# Fitting a nanobody to the helices and loops of a TrmB-domain protein

The surface this nanobody covers is a patch of helices and adjoining loops, rich in charged side chains with a few hydrophobic ones among them. It belongs to a bacterial protein annotated as containing a transcription regulator TrmB N-terminal domain.

Target sequence: MVENIILKQLGLNDNQILIYEYLLANGAQKASVIAKNTPLQRGVVYKTLDELIELKIIEKNEEENAIALFIPLHPSVLKSLAESKIRTAQNTFNHLESEIGSLISMYNLTNNKPGIEFYEGIEGVKKILSDSLTARETIYSYADFEAIEKNISQVNAQYRKKRNSEFITKKGLALDTPFAREFLKNYPKIDRDNVRLIPKIEIPFSSVMQIYDKKISYISFNENSSTTSIIITDPNLYAMHRYLFESLWNTAKSLDQTDSKTTIEPSL

Starting nanobody: QVQLQESGGGLVQPGGSLRLSCAASGDISGLVIVGWYRQSPGKQRELVATIDINGRRRHVYSVKGRFTISRENAKNAWYLQMNSLKPEDTGVYYCHAFDTSLDDSWGQGTQVTVSS

Structure prediction before any mutation:
Amino acid sequence: MVENIILKQLGLNDNQILIYEYLLANGAQKASVIAKNTPLQRGVVYKTLDELIELKIIEKNEEENAIALFIPLHPSVLKSLAESKIRTAQNTFNHLESEIGSLISMYNLTNNKPGIEFYEGIEGVKKILSDSLTARETIYSYADFEAIEKNISQVNAQYRKKRNSEFITKKGLALDTPFAREFLKNYPKIDRDNVRLIPKIEIPFSSVMQIYDKKISYISFNENSSTTSIIITDPNLYAMHRYLFESLWNTAKSLDQTDSKTTIEPSL
Amino acid sequence: QVQLQESGGGLVQPGGSLRLSCAASGDISGLVIVGWYRQSPGKQRELVATIDINGRRRHVYSVKGRFTISRENAKNAWYLQMNSLKPEDTGVYYCHAFDTSLDDSWGQGTQVTVSS
Repeated sequence: MVENIILKQLGLNDNQILIYEYLLANGAQKASVIAKNTPLQRGVVYKTLDELIELKIIEKNEEENAIALFIPLHPSVLKSLAESKIRTAQNTFNHLESEIGSLISMYNLTNNKPGIEFYEGIEGVKKILSDSLTARETIYSYADFEAIEKNISQVNAQYRKKRNSEFITKKGLALDTPFAREFLKNYPKIDRDNVRLIPKIEIPFSSVMQIYDKKISYISFNENSSTTSIIITDPNLYAMHRYLFESLWNTAKSLDQTDSKTTIEPSL
Repeated sequence: QVQLQESGGGLVQPGGSLRLSCAASGDISGLVIVGWYRQSPGKQRELVATIDINGRRRHVYSVKGRFTISRENAKNAWYLQMNSLKPEDTGVYYCHAFDTSLDDSWGQGTQVTVSS
């Protein structure tokens, strides 16, 4: 009996390898014949055959009133087994990537550091936005509507629809640009009333910031790199940013208040 | 992918109780908000109750104090305990899940009928 390294790497144990190689060499066989011609006890042979069937590398041919034959499938099915393992491993990796930021944040919090979660790309944007849908208070935000529309238009539309269906209130401060004014005109009045315009600065944000539940989140858009997304859990930074937001909010005006229209549209 | 299956609906008299169950298959680790919606005859589907990943529960005003949502992570399931049922609670109840990819998943619905 020659141990096959590749079959072991595919996850077969020694008994499974022994019986599978026997079937490859001898073709379809009765369990009694396999037990006679291997060093395995009869009970072990039946158990091992059931395991090989479950792996889908052999099959059992049962005709009525006949003794069952165990048939090796074409060895190409081993490629399907390997592909399934690759898919499972990739899914585990992708899942860990979506959770690793939370684990790092928990670690930092127990070591007297701010909770910081860092994510990249569009999946990171979705993670940040989905977190804000657990908000127990109004979400307070700063937004660059042009950057949002350029970089995450579809994702923002999905997020806004879900936020509204969950009745989560958002108050937004947006840079006062021609794009922002046109963008707000296309939104329902109730949403427009929750956005106020702040003076455009020489260097636009190219970002979104959200403040809720002792957290501050950022989505930063960069032309030369992937989108960066961060959540900071820190009650002191939250308190400072809430104060600064409220100060700007009290002096900012809605689109309708600046143009004699009566409506303002919230976004992100 | 998450697949959702409801059970526990049926016919009940006013003042009675039912417990709806939702079994999820697939990867529940990405679920942010789970819950129940209902669609009454001639009306649009409406939220009934949610529970988020932090365990925070929300019930709409019309069911507050009568319905209770709960979640059992070990079984990939959540439940709606419906007490003091009224005829206006009649409708199709859908379990619902929302994930970190901003996608909704829905069950097929289970009928709840409250009549004498």

Every structure and every effect on binding described here comes from computation, not experiment. Numbering runs sequentially along each chain, without an antibody scheme. Each round mutates the baseline, the best nanobody so far, whose binding loops are CDR1, CDR2 and CDR3.

## CDR3 and its neighbours

Round 1. What happens with leucine in place of Phe98 and phenylalanine in place of Leu102?

Prediction: The modelled interaction gets weaker, and the baseline stays. In the starting CDR3, Phe98 rests against the target's Leu133 and Lys162, and Leu102 against its Lys126 and Ser130. Lysine's long hydrocarbon stem can make a good partner for such hydrophobic groups. The variant has no reliable pose, but the swap suggests that size and shape matter too.

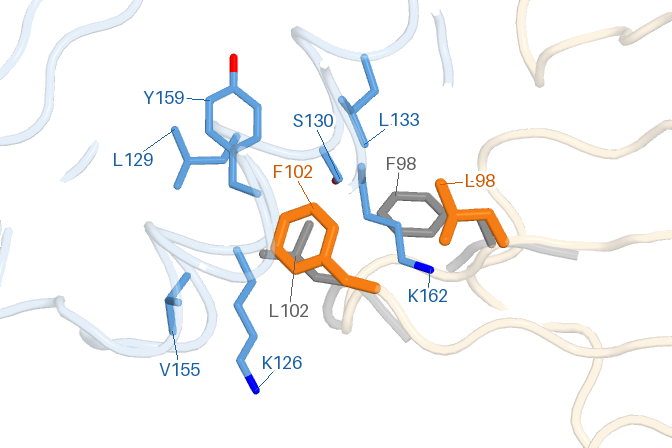
Phe102 and Leu98 near the target's Lys126, Ser130, Leu133 and Lys162, with old side chains gray, new ones orange and target residues blue. These views use one predicted model apiece and draw its polar contacts as dashes; the discussion ignores those that don't recur across predictions.

Round 2. How about asparagine in place of Asp52, histidine in place of Arg58 and glutamine in place of Leu102?

Prediction: This variant is predicted to bind far worse and is dropped. In the baseline's CDR2, Asp52 lies against the target's Thr134, and Arg58 hydrogen-bonds to the backbone of its Glu166. Histidine has less reach, and glutamine makes a hydrophobic contact polar. Either could hurt, though the pose is too uncertain to tell.

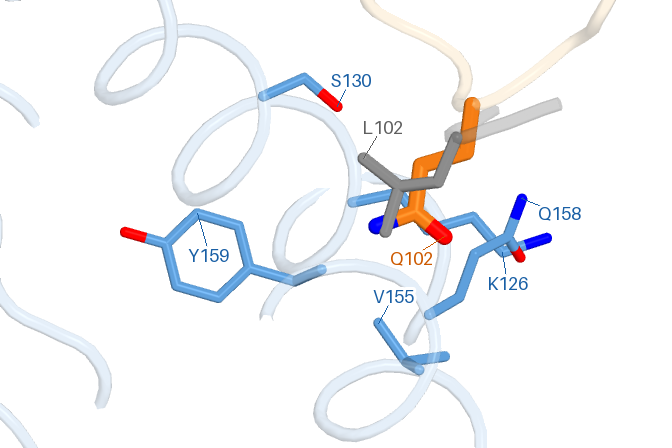
Glutamine in place of Leu102, near the target's Lys126, Ser130 and Tyr159.

Round 3. What comes of glutamine in place of Ser101 and glutamate in place of Asp104?

Prediction: The modelled interaction gets stronger, and this becomes the baseline. Ser101 only grazed the target's Glu123 and Lys126, whereas the longer glutamine lies against both and hydrogen-bonds to Glu123. Glu104 gives up aspartate's salt bridge to the target's Lys162, so Gln101 is the likelier source of the gain.

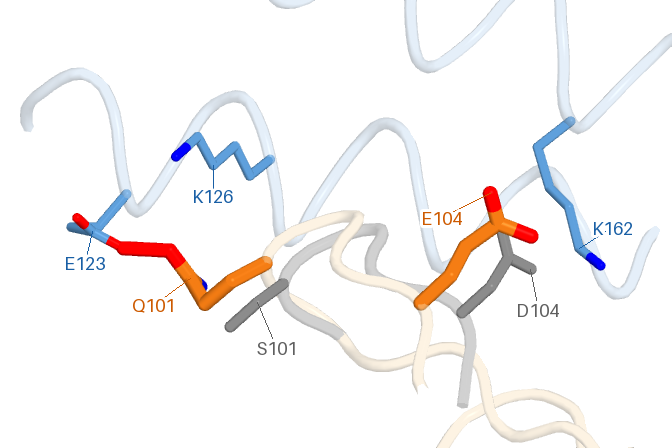
Gln101 and Glu104 with the target's Glu123, Lys126 and Lys162.

Round 4. And glutamate in place of Gly30, with isoleucine in place of Leu102?

Prediction: A weaker binder is expected, so neither mutation is kept. Position 30, in CDR1, has no lasting target contact either way. Ile102 keeps leucine's partners and adds the target's Gln158, while the nanobody's Val32 gains contact with Ser130 and its Gln101 leaves Lys126. Isoleucine's earlier branch point may shift the loop, but the contacts give no clear explanation.

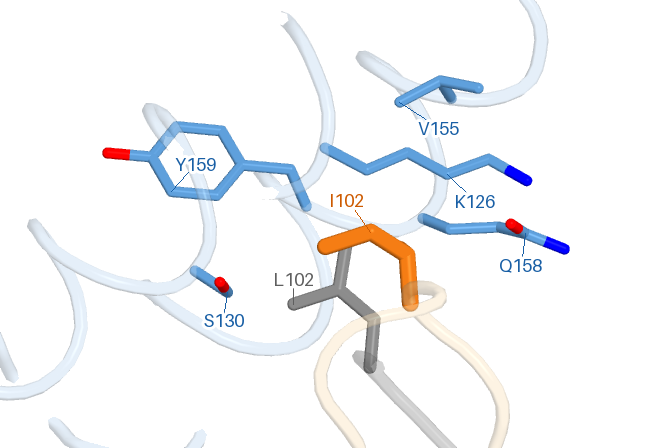
Isoleucine in place of Leu102, beside the target's Lys126, Ser130 and Gln158.

Round 5. What about glutamate in place of Arg56 and tryptophan in place of both Thr100 and Glu104?

Prediction: The design is predicted to bind much worse and is set aside. Arg56 hydrogen-bonded to the backbone of the target's Ala135 and lay against its Arg136, Thr100 rested on its Lys127, and Glu104 brushed its Lys162. Two large rings may crowd CDR3, though no dependable pose emerges to show it.

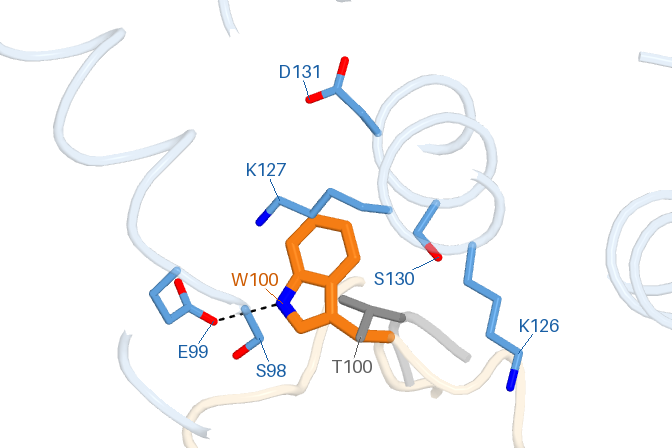
Tryptophan in place of Thr100, near the target's Lys126, Lys127, Ser130 and Asp131.

## The surface around the target's Leu133 and Glu166

Round 6. What follows from valine in place of Ile33, glutamate in place of Asp52 and proline in place of Leu102?

Prediction: The modelled interaction gets far weaker, leaving the baseline unchanged. Ile33, in CDR1, sat against the target's Leu133 and Glu166. Valine is a carbon shorter, glutamate lengthens the side chain facing the target's Thr134, and proline constrains the CDR3 backbone. With no trustworthy pose, all three remain suspects.

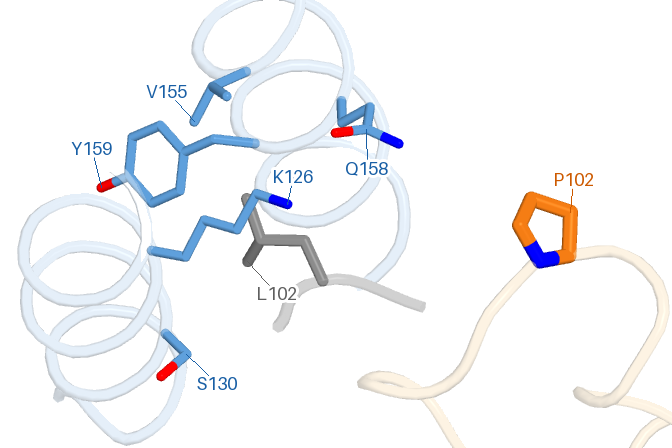
Proline in place of Leu102, laid onto the baseline's pose near the target's Lys126, Ser130 and Tyr159.

Round 7. How does the nanobody fare with proline in place of Ile33, leucine in place of Asp52 and arginine in place of Phe98?

Prediction: It is expected to be a much weaker binder and is discarded. Both residues that covered the target's Leu133 change, as does the one against its Thr134. The pose is uncertain, but arginine at 98 would plausibly bring positive charge close to the target's Lys162.

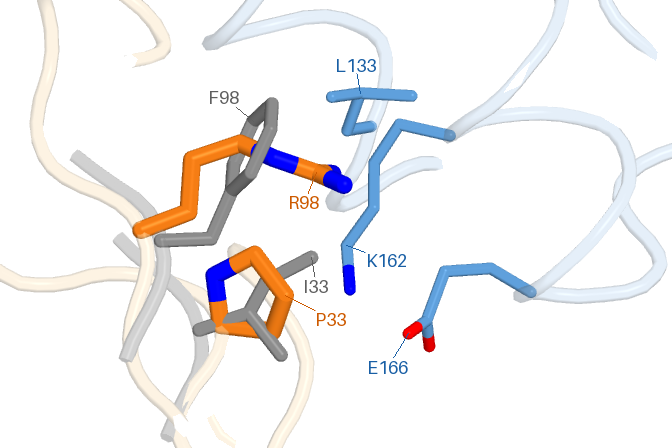
Arg98 and Pro33, laid onto the baseline's pose near the target's Leu133, Lys162 and Glu166.

Round 8. What of histidine in place of Arg56, leucine in place of Arg58 and isoleucine in place of Leu102?

Prediction: Far worse binding is predicted, and the baseline holds. Both arginines hydrogen-bonded to the target's backbone at Ala135, and Arg58 also formed a backbone hydrogen bond and a salt bridge with its Glu166. Leucine's side chain can do none of this. That may add to any cost of Ile102, though the variant cannot be placed reliably.

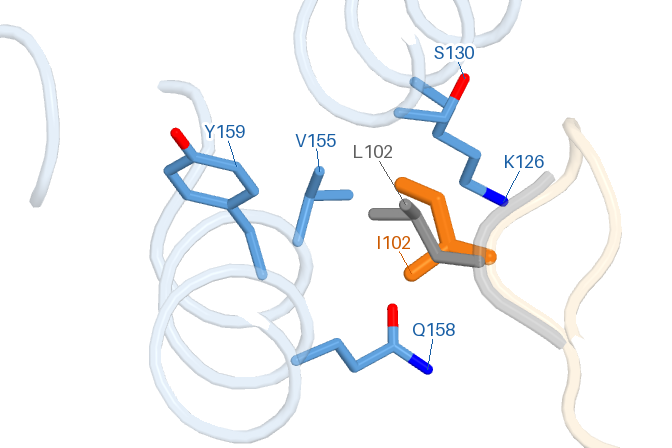
Isoleucine in place of Leu102, laid onto the baseline's pose near the target's Lys126, Ser130 and Gln158.

Round 9. What happens with serine in place of Thr50, tyrosine in place of Arg58 and leucine in place of Phe98?

Prediction: The modelled interaction gets much weaker, and nothing carries forward. In CDR2, Ser50 hydrogen-bonds to the target's Glu166, which threonine hardly reached, and the nanobody's Leu47 and Asn54 gain contacts. However, Tyr58 trades arginine's hydrogen bonds and salt bridge for contact with the target's Phe167, and Leu98 keeps Lys162 but loses Leu133. Those losses probably outweigh the additions.

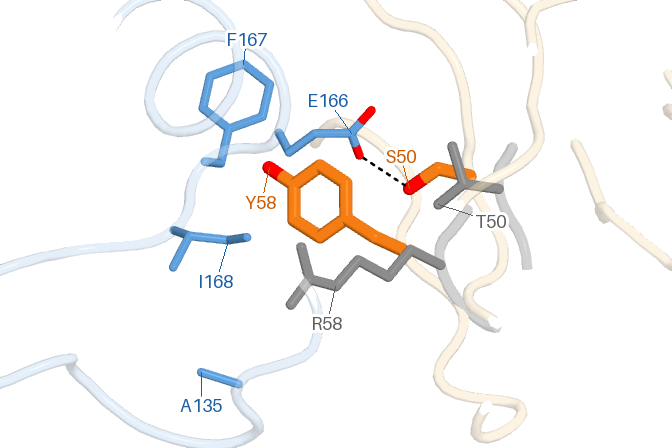
Tyr58 and Ser50 with the target's Ala135, Glu166, Phe167 and Ile168.

Round 10. What about histidine in place of Gly30, arginine in place of Thr50 and aspartate in place of His96?

Prediction: This design is predicted to bind far better and becomes the baseline. Arg50 reaches further than threonine, forming a salt bridge with the target's Glu166 and a hydrogen bond to its Leu133 backbone. In CDR3, Asp96 turns a glancing contact with the target's Lys162 into a salt bridge, despite sitting near the like-charged Glu166. The nanobody's framework Tyr37 also gains a hydrogen bond to the target's Ser165. His30 makes no stable contact, so the two charge pairs probably share the credit.

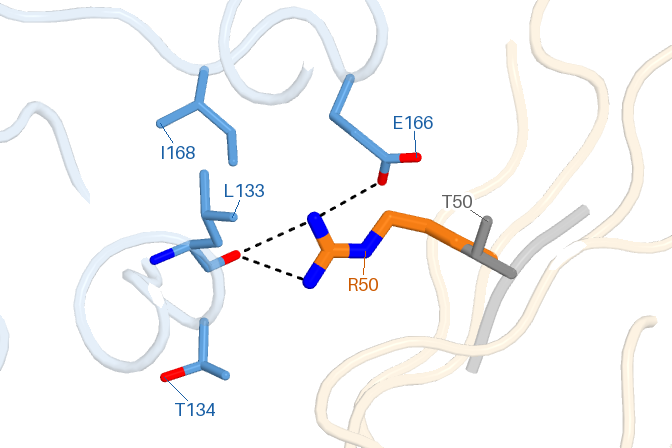
Arginine in place of Thr50, among the target's Leu133, Thr134, Glu166 and Ile168.

Round 11. And tyrosine in place of Arg50, with valine in place of Phe98?

Prediction: A far weaker binder is expected, so the baseline stands. Tyrosine cannot form arginine's salt bridge with the target's Glu166, and valine offers much less surface to its Leu133 and Lys162. Both explanations are inferences, since the pose is unresolved.

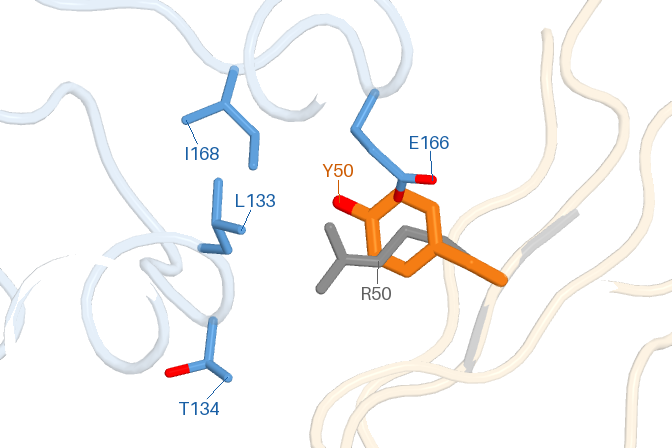
Tyrosine in place of Arg50, laid onto the baseline's pose near the target's Leu133, Thr134 and Glu166.

## CDR2, CDR3 and the target's basic side chains

Round 12. What comes of alanine in place of Asp52, glutamate in place of Arg56 and aspartate in place of Thr100?

Prediction: The modelled interaction gets stronger, and all three mutations join the baseline. Ala52 still touches the target's Thr134. Glu56 loses the hydrogen bond to the target's Ala135 but stays against its Arg136, while the nanobody's Asn54 gains hydrogen bonds with Thr134 and Arg136. Asp100 keeps only a backbone hydrogen bond to the target's Lys127, losing threonine's packing there and its bond to Ser130. Acids may suit these basic neighbours, although neither forms a salt bridge. Glu56 also appeared in round 5, which points suspicion there toward the tryptophans.

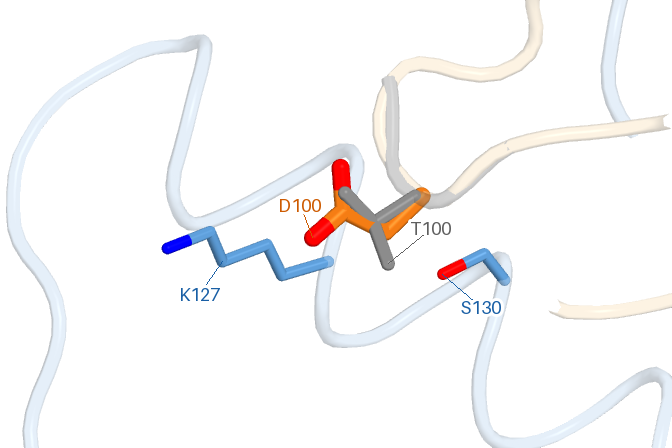
Aspartate in place of Thr100, beside the target's Lys127 and Ser130.

Round 13. How about histidine in place of Asp96 and asparagine in place of Asp100?

Prediction: The variant is predicted to bind much worse and is not kept. His96 offers the target's Lys162 a hydrogen bond where aspartate made a salt bridge. Asn100 regains packing on the target's Lys127 and a backbone hydrogen bond to its Ser130. Removing two negative charges near lysines probably costs more than those contacts return.

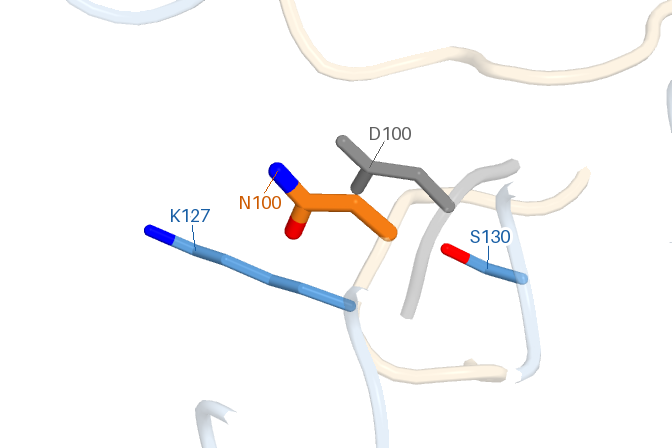
Asparagine in place of Asp100, beside the target's Lys127 and Ser130.

Round 14. What follows from glutamine in place of Phe98, tyrosine in place of Gln101 and methionine in place of Leu102?

Prediction: The modelled interaction gets far weaker, and the baseline remains. Met102 spreads onto the target's Leu129, Leu133 and Gln158, and Tyr101 adds its Lys127 but loses the hydrogen bond to Glu123. Gln98 hydrogen-bonds to the target's Lys162 and leaves Leu133, while the salt bridge from the nanobody's Asp96 disappears. Broader contact apparently cannot replace these specific interactions.

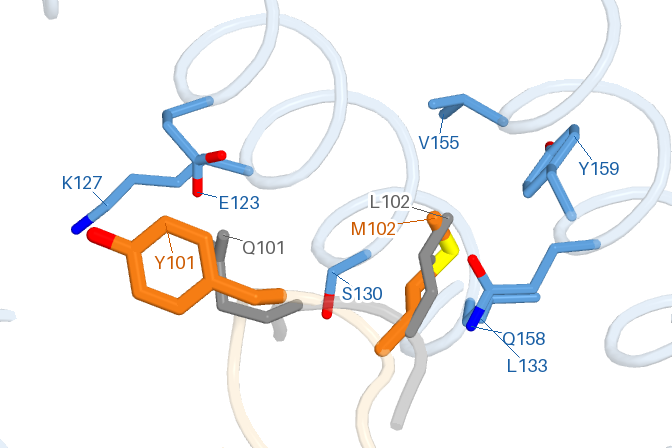
Met102 and Tyr101 with the target's Glu123, Lys127, Leu133, Gln158 and Tyr159.

Round 15. What happens with glutamate in place of Gly55, arginine in place of Gln101 and isoleucine in place of Leu102?

Prediction: This is expected to be a much weaker binder and is dropped. Arg101 merely skims the target's Glu123 and Lys126, losing glutamine's hydrogen bond, and Ile102 exchanges the target's Tyr159 for Gln158. Glu55 loses glycine's faint contact with the target's Arg136, and the nanobody's Asn54 and Glu56 lose their hold nearby. Glycine may allow a CDR2 backbone shape that glutamate resists.

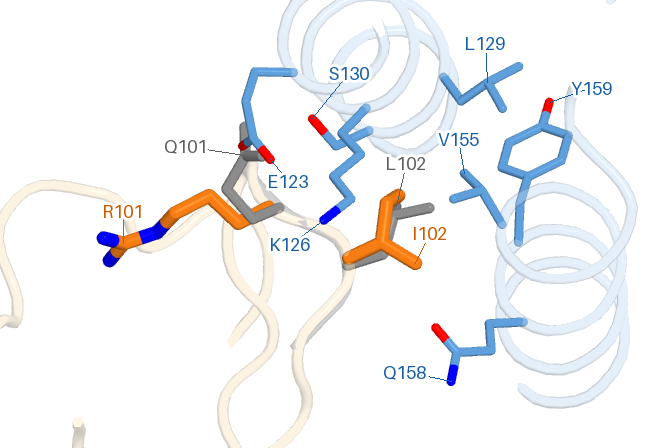
Ile102 and Arg101 with the target's Glu123, Lys126, Gln158 and Tyr159.

## The whole interface

The best design comes from round 12 and also carries the mutations of rounds 3 and 10. It has a confidently modelled interface and is predicted to bind far better than the start.

Final nanobody: QVQLQESGGGLVQPGGSLRLSCAASGDISHLVIVGWYRQSPGKQRELVARIAINGERRHVYSVKGRFTISRENAKNAWYLQMNSLKPEDTGVYYCDAFDDQLDESWGQGTQVTVSS

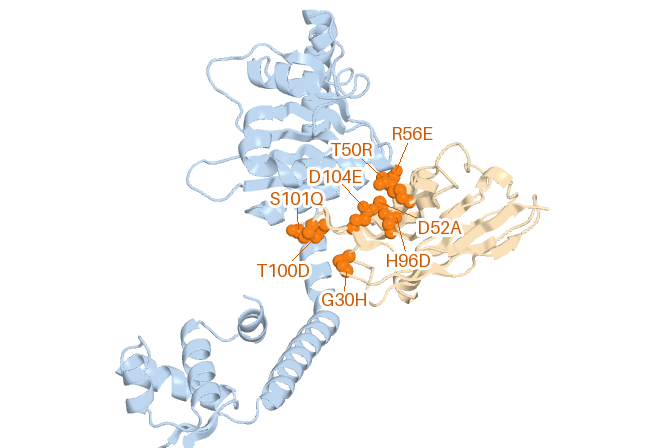
The final complex, with the target pale blue, the nanobody pale orange and side chains that differ from the start as orange spheres.

No mutation is tested alone, so the preferences at single positions are inferences. The predictions favor complementary charges: nanobody Arg50 for the target's Glu166, and Asp96 for its Lys162, which Glu104 also pairs with in the final model. They also favor hydrophobic cover, with the nanobody's Ile33 and Phe98 on the target's Leu133, and its Leu102 against Lys126, Ser130 and Tyr159.

Around this core, the favored nanobody has Gln101 hydrogen-bonding to the target's Glu123, Arg58 to its Ala135 backbone, a small Ala52 against Thr134, and acids at 56 and 100 near Arg136 and Lys127. The changes to avoid, on these predictions, are neutralizing the charges at 50 and 96, adding tryptophans at 100 and 104, and replacing Arg58, Phe98 or Leu102, even with something similar.